Target: anti-sigma factor antagonist from Chloroflexota

Target sequence: MKIQVSELEHGIRLIVLNGKLDSGGVYAVEMDFLHHCAGERRNILVDMSNVSYVSSIGVPMLVNAARIVTGKGAKMALLNPQKNVMDVLEMVGVTGIIPVYFDLTAARRAF

Starting minibinder: STFERFARELRRLRRDGLPDAGRLEALLARYASEYDLKSPPEQAELRALAQVTVMVAEFRREQQ

Structure prediction before any mutation:
Amino acid sequence: MKIQVSELEHGIRLIVLNGKLDSGGVYAVEMDFLHHCAGERRNILVDMSNVSYVSSIGVPMLVNAARIVTGKGAKMALLNPQKNVMDVLEMVGVTGIIPVYFDLTAARRAF
Amino acid sequence: STFERFARELRRLRRDGLPDAGRLEALLARYASEYDLKSPPEQAELRALAQVTVMVAEFRREQQ
Repeated sequence: MKIQVSELEHGIRLIVLNGKLDSGGVYAVEMDFLHHCAGERRNILVDMSNVSYVSSIGVPMLVNAARIVTGKGAKMALLNPQKNVMDVLEMVGVTGIIPVYFDLTAARRAF
Repeated sequence: STFERFARELRRLRRDGLPDAGRLEALLARYASEYDLKSPPEQAELRALAQVTVMVAEFRREQQ
């Protein structure tokens, strides 16, 4: 699992995840991922288009990040999860607490 | 599989508006015996699923 971070217009931080979000993937990126969600108040968009797999072990990282971001009064959303990943997120109920978008323009408007 | 069935039951409880930690704990206890029959990786996935269900419920309550 690899992570890339950049800044979009209007104060949105884009976090790109690449690989598998299983126990090994979480171990590889969790510290960096949560660091970029913590700190000063920032809207966070997580690009999951290159995430090929999410286990239920990987889901707590996303929920913890959303808790941090919303606790500071900002918003967090997911972008372009693959079908298999979306099925897991729906099954565990994450889609009810973290908005999911399949179009960058739609995601940006939500902030 | 037991994982898929457990996940569907958790989703159904959330959809049906089951609200509290006690109900979630009862669901986890119901599946405890099936858990013991699973391989260590499957056990880890079931534990994580239970953790996520509690986390999601807590997050939703904090947003009210």

Nothing here is measured: every structure and every effect on binding is a computed prediction.

## Variant 1

Would swapping the binder's Phe59 to Arg and Glu62 to Asp outcompete the template, the best design so far?

Prediction: No, plausibly it would lose. In the template, Phe59 rests against the target's Ala66, Arg67, Thr70 and Ile97, and Glu62 forms a salt bridge with Arg67. The variant cannot be placed reliably, perhaps because it brings positive charge beside Arg67 while shortening the acidic partner.

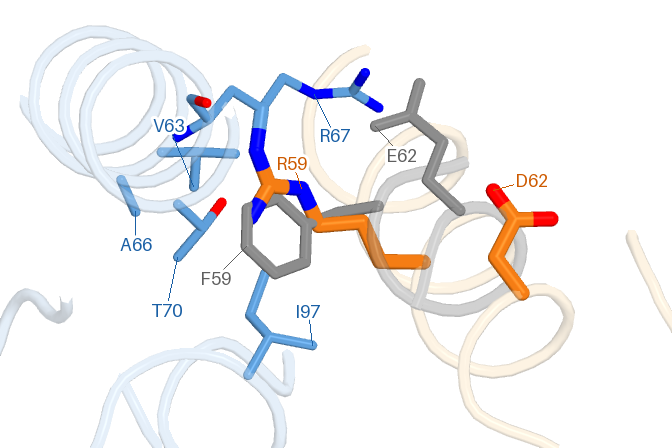
Phe59 to Arg and Glu62 to Asp near target Arg67 and Ile97, with old side chains gray, new ones orange and target residues blue. Throughout, dashed lines are the polar contacts of just the one model drawn; the text goes by what most predictions agree on, which may be fewer bonds.

## Variant 2

Would Phe3 to Gly with Glu45 to Val make a stronger or a weaker candidate?

Prediction: Weaker, it seems. Binder Phe3 covers target Ser56 and Met91, while Glu45 hydrogen-bonds to Ser56 and touches Ser55 and Ile57. Removing both the ring and the polar side chain leaves the docking uncertain.

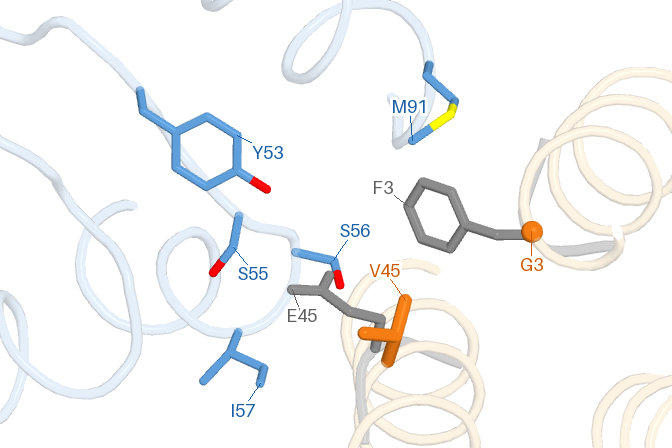
Phe3 to Gly and Glu45 to Val near target Ser56 and Met91.

## Variant 3

What do Glu45 to Leu and Arg60 to Glu do to binding?

Prediction: They weaken it, and no dependable pose emerges. Leucine cannot make Glu45's side-chain hydrogen bonds, and glutamate cannot replace binder Arg60's bond to the backbone of target Gly96. Either might matter.

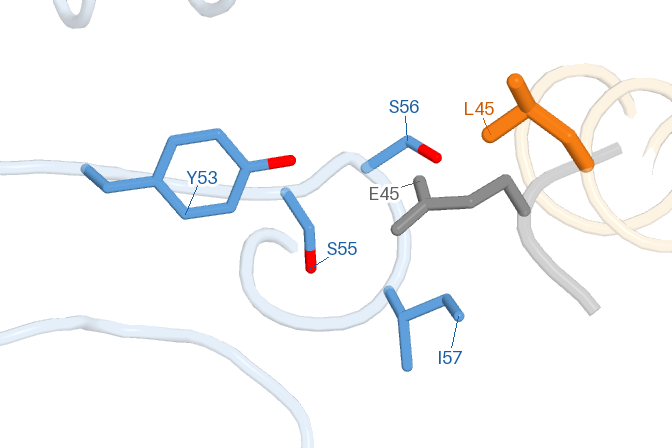
Glu45 to Leu near target Ser55, Ser56 and Ile57.

## Variant 4

Do Val56 to Ile and Arg60 to Glu affect how the binder binds?

Prediction: They seem to: binding improves, and this becomes the template. On the binder's third helix, Ile56 keeps valine's contacts with target Gly93 and Ile97 and also reaches Val94, plausibly filling a hydrophobic patch better. Glu60 still touches Ile97 but loses the Gly96 bond. That bond looks dispensable, which casts suspicion on Leu45 in variant 3.

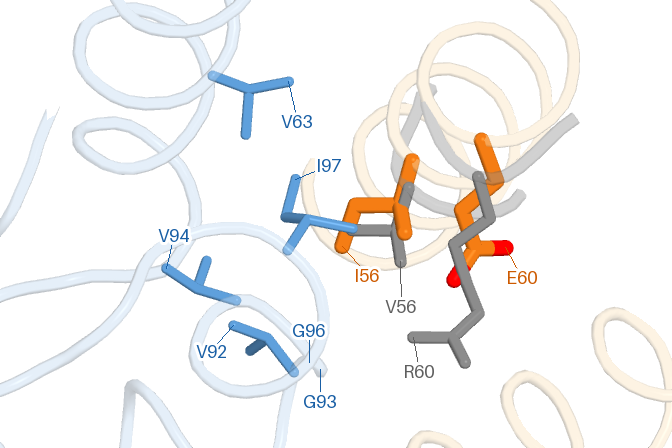
Val56 to Ile and Arg60 to Glu near target Gly93, Val94 and Ile97.

## Variant 5

Is Leu10 to Gly with Gly22 to Ala neutral for binding?

Prediction: Yes, about neutral, so the template stays. These positions, in the binder's first and second helices, make no lasting target contact before or after.

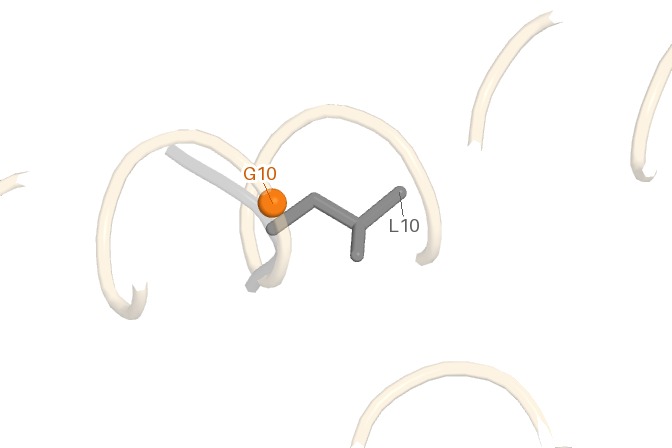
Leu10 to Gly, with no target residue near enough to draw.

## Variant 6

Would the variant with Glu45 to Lys and Ala48 to Ile outcompete the template?

Prediction: No, it would probably lose. Binder Glu45 hydrogen-bonds to target Ser55 and Ser56, whereas lysine only grazes Ser56. Ile48 adds target Pro60 to alanine's contacts with Ser56 and Ile57, but the extra packing apparently does not compensate.

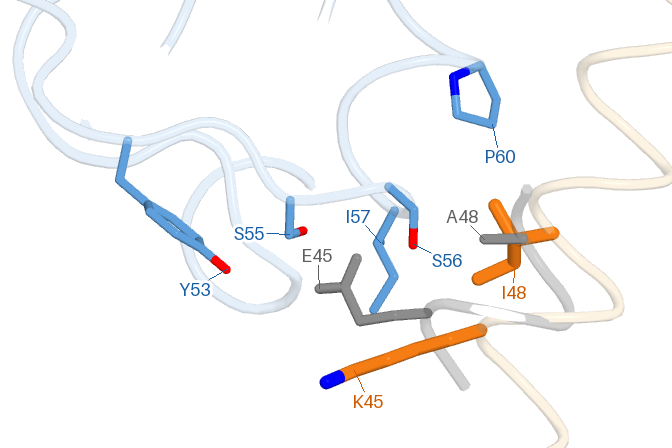
Glu45 to Lys and Ala48 to Ile near target Ser56, Ile57 and Pro60.

## Variant 7

Would Arg11 to Ala with Glu60 to Leu make a stronger or a weaker candidate?

Prediction: Stronger, it seems, and both swaps enter the template. Binder Leu60 lies against target Ile97 as glutamate did, and a nonpolar side chain may suit that neighbor better. The gain comes although Ala11 gives up arginine's hydrogen bond to the target's Met91 backbone and binder Glu45 lets go of target Ser55.

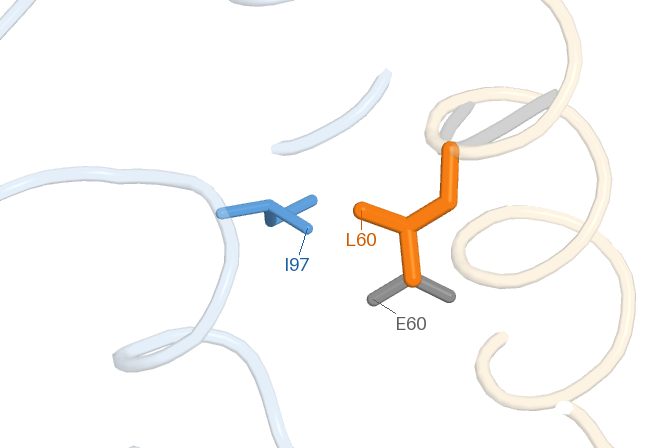
Glu60 to Leu beside target Ile97.

## Variant 8

What do Ala7 to Gly and Glu58 to Gln do to binding?

Prediction: They weaken it. Binder Ala7 nestles against target Met91, which glycine hardly reaches, and uncharged Gln58 loses glutamate's faint contact with target Arg67. Both losses may contribute, despite a new contact between binder Val52 and target Val92.

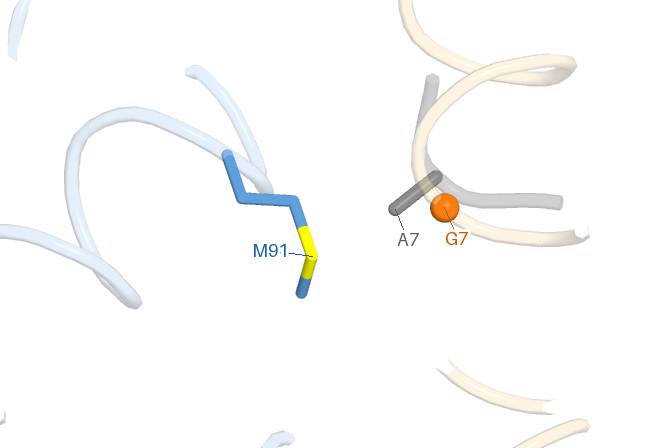
Ala7 to Gly beside target Met91.

## Variant 9

Do Leu10 to Gly and Leu37 to Val affect binding?

Prediction: They seem to: binding weakens. Neither binder position holds a target contact before or after, so the interface offers no explanation. Trimming two leucines might loosen the binder's own fold.

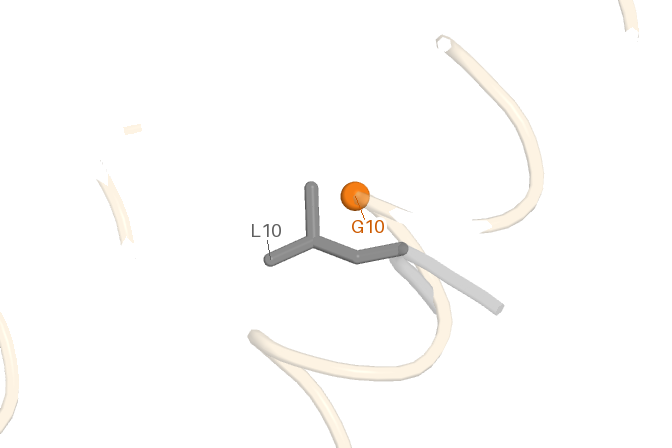
Leu10 to Gly, with no target residue within drawing range.

## Variant 10

Is Arg8 to Glu with Leu18 to Glu a neutral change?

Prediction: No, it's detrimental. Both binder sites, in the first helix and the following loop, lack steady target contacts either way. The pair adds negative charge, but the contacts reveal no cause.

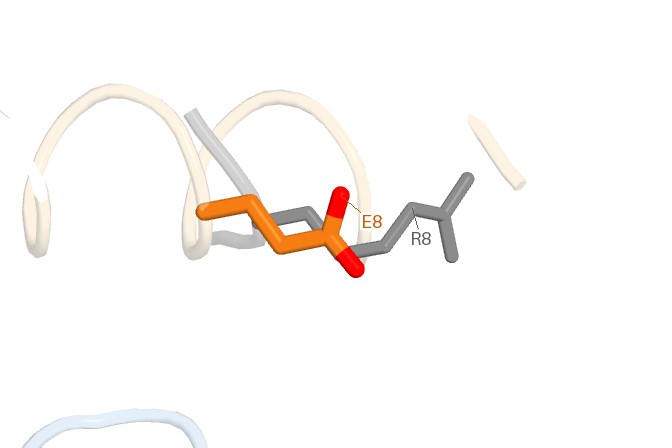
Arg8 to Glu, with no target residue close enough to show.

## Variant 11

Would the variant with Arg14 to Lys and Glu45 to Ala outcompete the template?

Prediction: No, plausibly it would lose. Binder Lys14 drops arginine's light contacts with target Met91, Val92 and Gly93. Ala45 keeps the backbone hydrogen bond to target Ser56 but no longer packs against Ile57. Binder Leu49 gains target Ser56, yet Phe3 and Ala7 lose their packing, suggesting that the first helix sits less snugly.

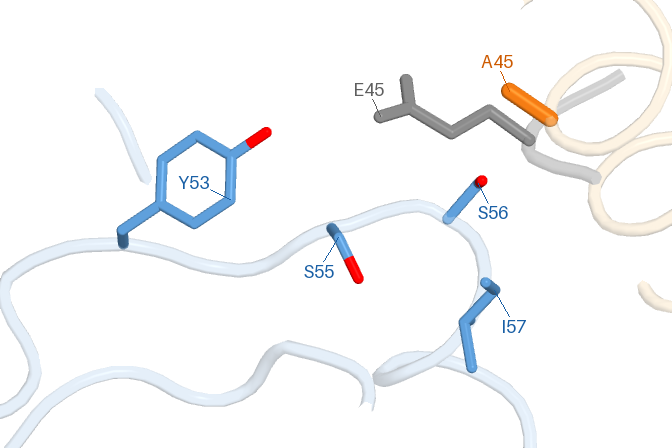
Glu45 to Ala near target Ser56 and Ile57.

## Variant 12

Would Glu58 to Asp with Glu62 to Asp make a stronger or a weaker candidate?

Prediction: Weaker, it seems. Binder position 58 only brushes target Arg67 either way, but the salt bridge from position 62 fades to a marginal contact. The charges are unchanged, so aspartate's shorter reach is the likely problem.

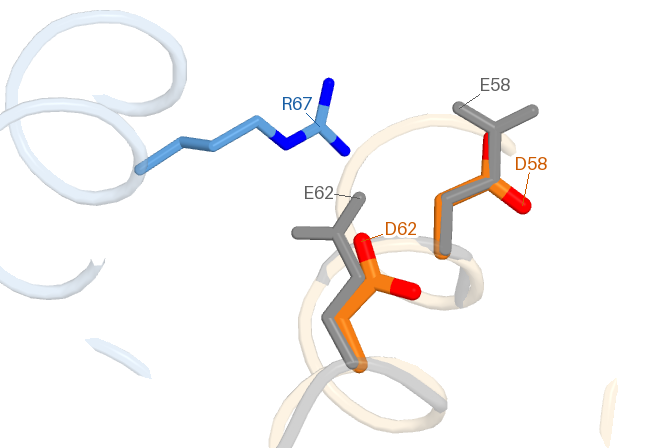
Glu58 to Asp and Glu62 to Asp beside target Arg67.

## Variant 13

What do Leu18 to Glu and Pro19 to Ala do to binding?

Prediction: Nothing notable; binding holds steady and the template is kept. This binder loop has no persistent target contact in either form. Glu18 is tolerated here, hinting that Arg8 to Glu mattered more in variant 10.

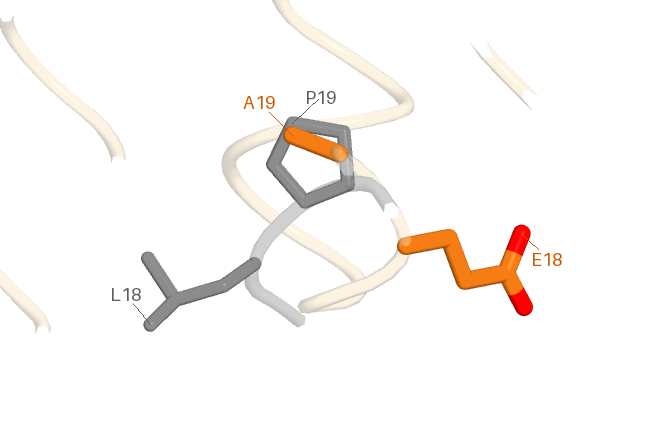
Leu18 to Glu and Pro19 to Ala, with the old binder overlaid on the new pose and no target residue near enough to draw.

## Variant 14

Do Ala48 to Met and Leu49 to Trp affect binding?

Prediction: They seem to: binding weakens sharply. Where binder Leu49 touches target Val92, tryptophan also reaches Ser55, Ser56, Val59 and Val88, and binder Ile56 regains target Val94. However, binder positions 45 and 48 both lose target Ile57, while Glu45's backbone bond and Phe3's packing to target Ser56 disappear. The added bulk probably disturbs a close fit.

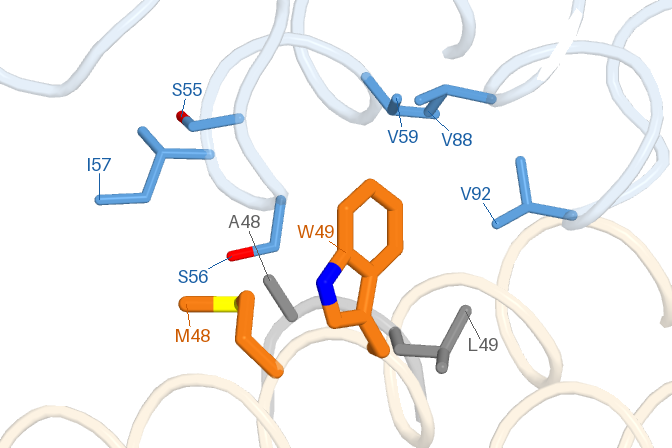
Ala48 to Met and Leu49 to Trp near target Ser56, Ile57 and Val92.

## Variant 15

Is Ala48 to Lys with Glu62 to Pro a neutral change?

Prediction: No, it's highly detrimental, and the binder finds no convincing placement. Lysine puts a long, charged chain where alanine fits against target Ser56 and Ile57. Proline cannot form the salt bridge to target Arg67 and may distort the helix end.

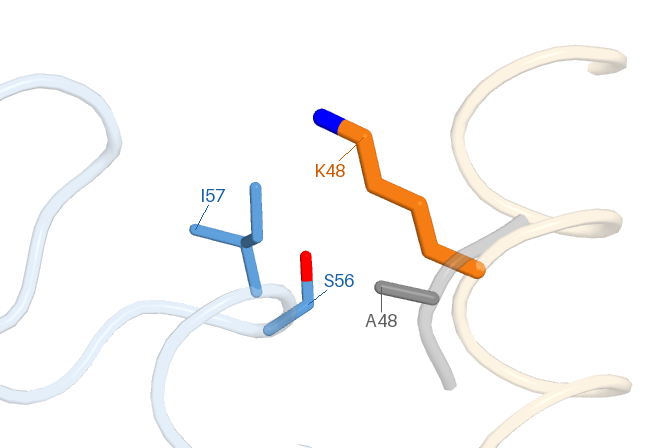
Ala48 to Lys near target Ser56 and Ile57.

## Variant 16

Would the variant with Glu4 to Lys and Met55 to Ser outcompete the template?

Prediction: No, it would likely lose badly, and its pose is unresolved. Binder Glu4 only skims target Met91, whereas Met55 covers target Pro60 and Val63. Small, polar serine on that nonpolar surface is the likelier cause, though neither swap is tested alone.

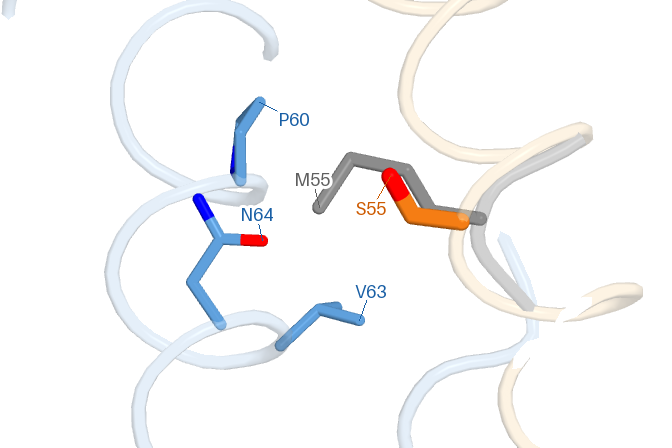
Met55 to Ser near target Pro60 and Val63.

## Variant 17

Would Ala48 to Ser with Phe59 to Asp make a stronger or a weaker candidate?

Prediction: Much weaker, it seems, with no trustworthy docking. Serine adds polarity beside target Ile57, and aspartate removes the ring spanning target Ala66, Arg67, Thr70 and Ile97. Together with variant 1, this suggests that binder position 59 needs nonpolar bulk rather than either charge.

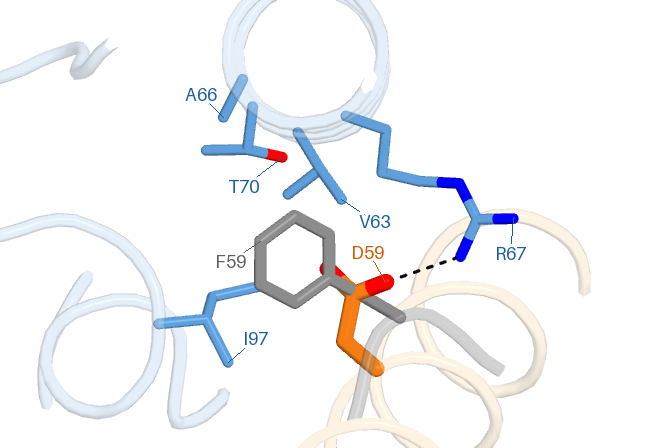
Phe59 to Asp near target Ala66, Arg67, Thr70 and Ile97.

## Variant 18

What do Leu24 to Val and Pro41 to Glu do to binding?

Prediction: They strengthen it greatly, giving a new template. Neither original residue steadily touches the target, nor does Val24. Binder Glu41 now brushes target Ile57, and nearby Ala44 packs against it. Replacing proline may let the start of the third helix settle closer, but these modest contacts hardly explain so large a gain.

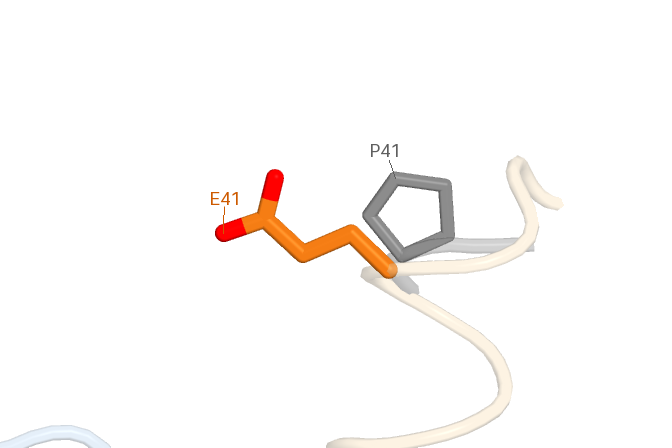
Pro41 to Glu, with no target residue close enough to draw.

## Variant 19

Do Leu10 to Gly and Arg15 to Glu affect binding?

Prediction: They seem to: binding weakens. Neither position contacts the target steadily, before or after. Yet binder Arg14 loses its hydrogen bonds to the backbone of target Met91 and Val92, and binder Ala44 leaves target Ile57. Binder Phe3 and Glu4 gain target Val92 and Met91 respectively, so the first helix may have shifted.

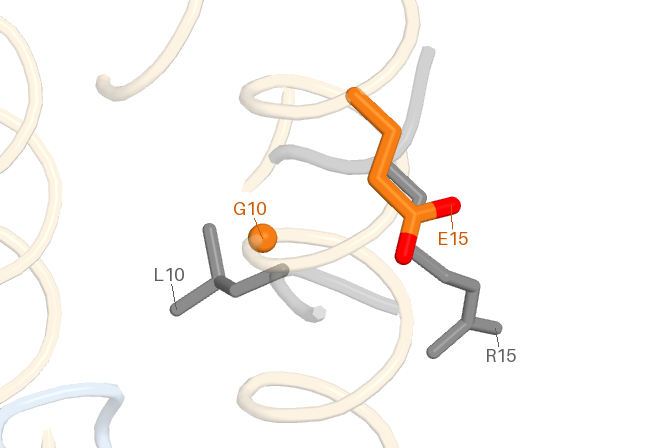
Leu10 to Gly and Arg15 to Glu, with no target residue in drawing range.

## What the target wants

The best design is variant 18, predicted to bind far better than the start, with a confidently modelled interface. It carries Arg11 to Ala, Leu24 to Val, Pro41 to Glu, Val56 to Ile and Arg60 to Leu.

Final sequence: STFERFARELARLRRDGLPDAGRVEALLARYASEYDLKSPEEQAELRALAQVTVMIAEFLREQQ

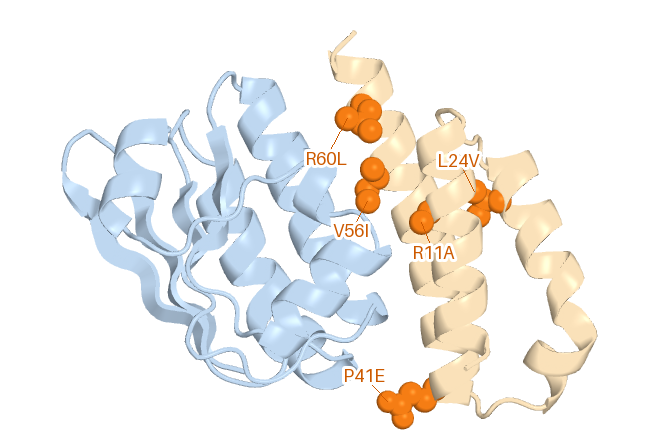
The final complex, with the target pale blue, the binder pale orange and side chains that differ from the start as orange spheres.

Because every swap comes paired, individual preferences are inferred. The predictions favor a nonpolar face on the binder's third helix: Leu49, Val52 and Met55 against target Val92, Val59, Pro60 and Val63, then Ile56, aromatic Phe59 and Leu60 around target Ile97.

Near target Ser56 and Ile57, they favor glutamate at binder position 45 and small alanines at 44 and 48, with Glu41 close by. At the other end, Glu58 and Glu62 supply the charge and reach to pair with target Arg67. From the first helix, Phe3 and Ala7 cover target Met91, while Arg14 hydrogen-bonds to the backbone there.

The predictions argue against replacing Glu45, crowding positions 48 and 49, putting polar or charged side chains at 55 or 59, shortening the acidic pair, and stripping positions 3 or 7 to glycine.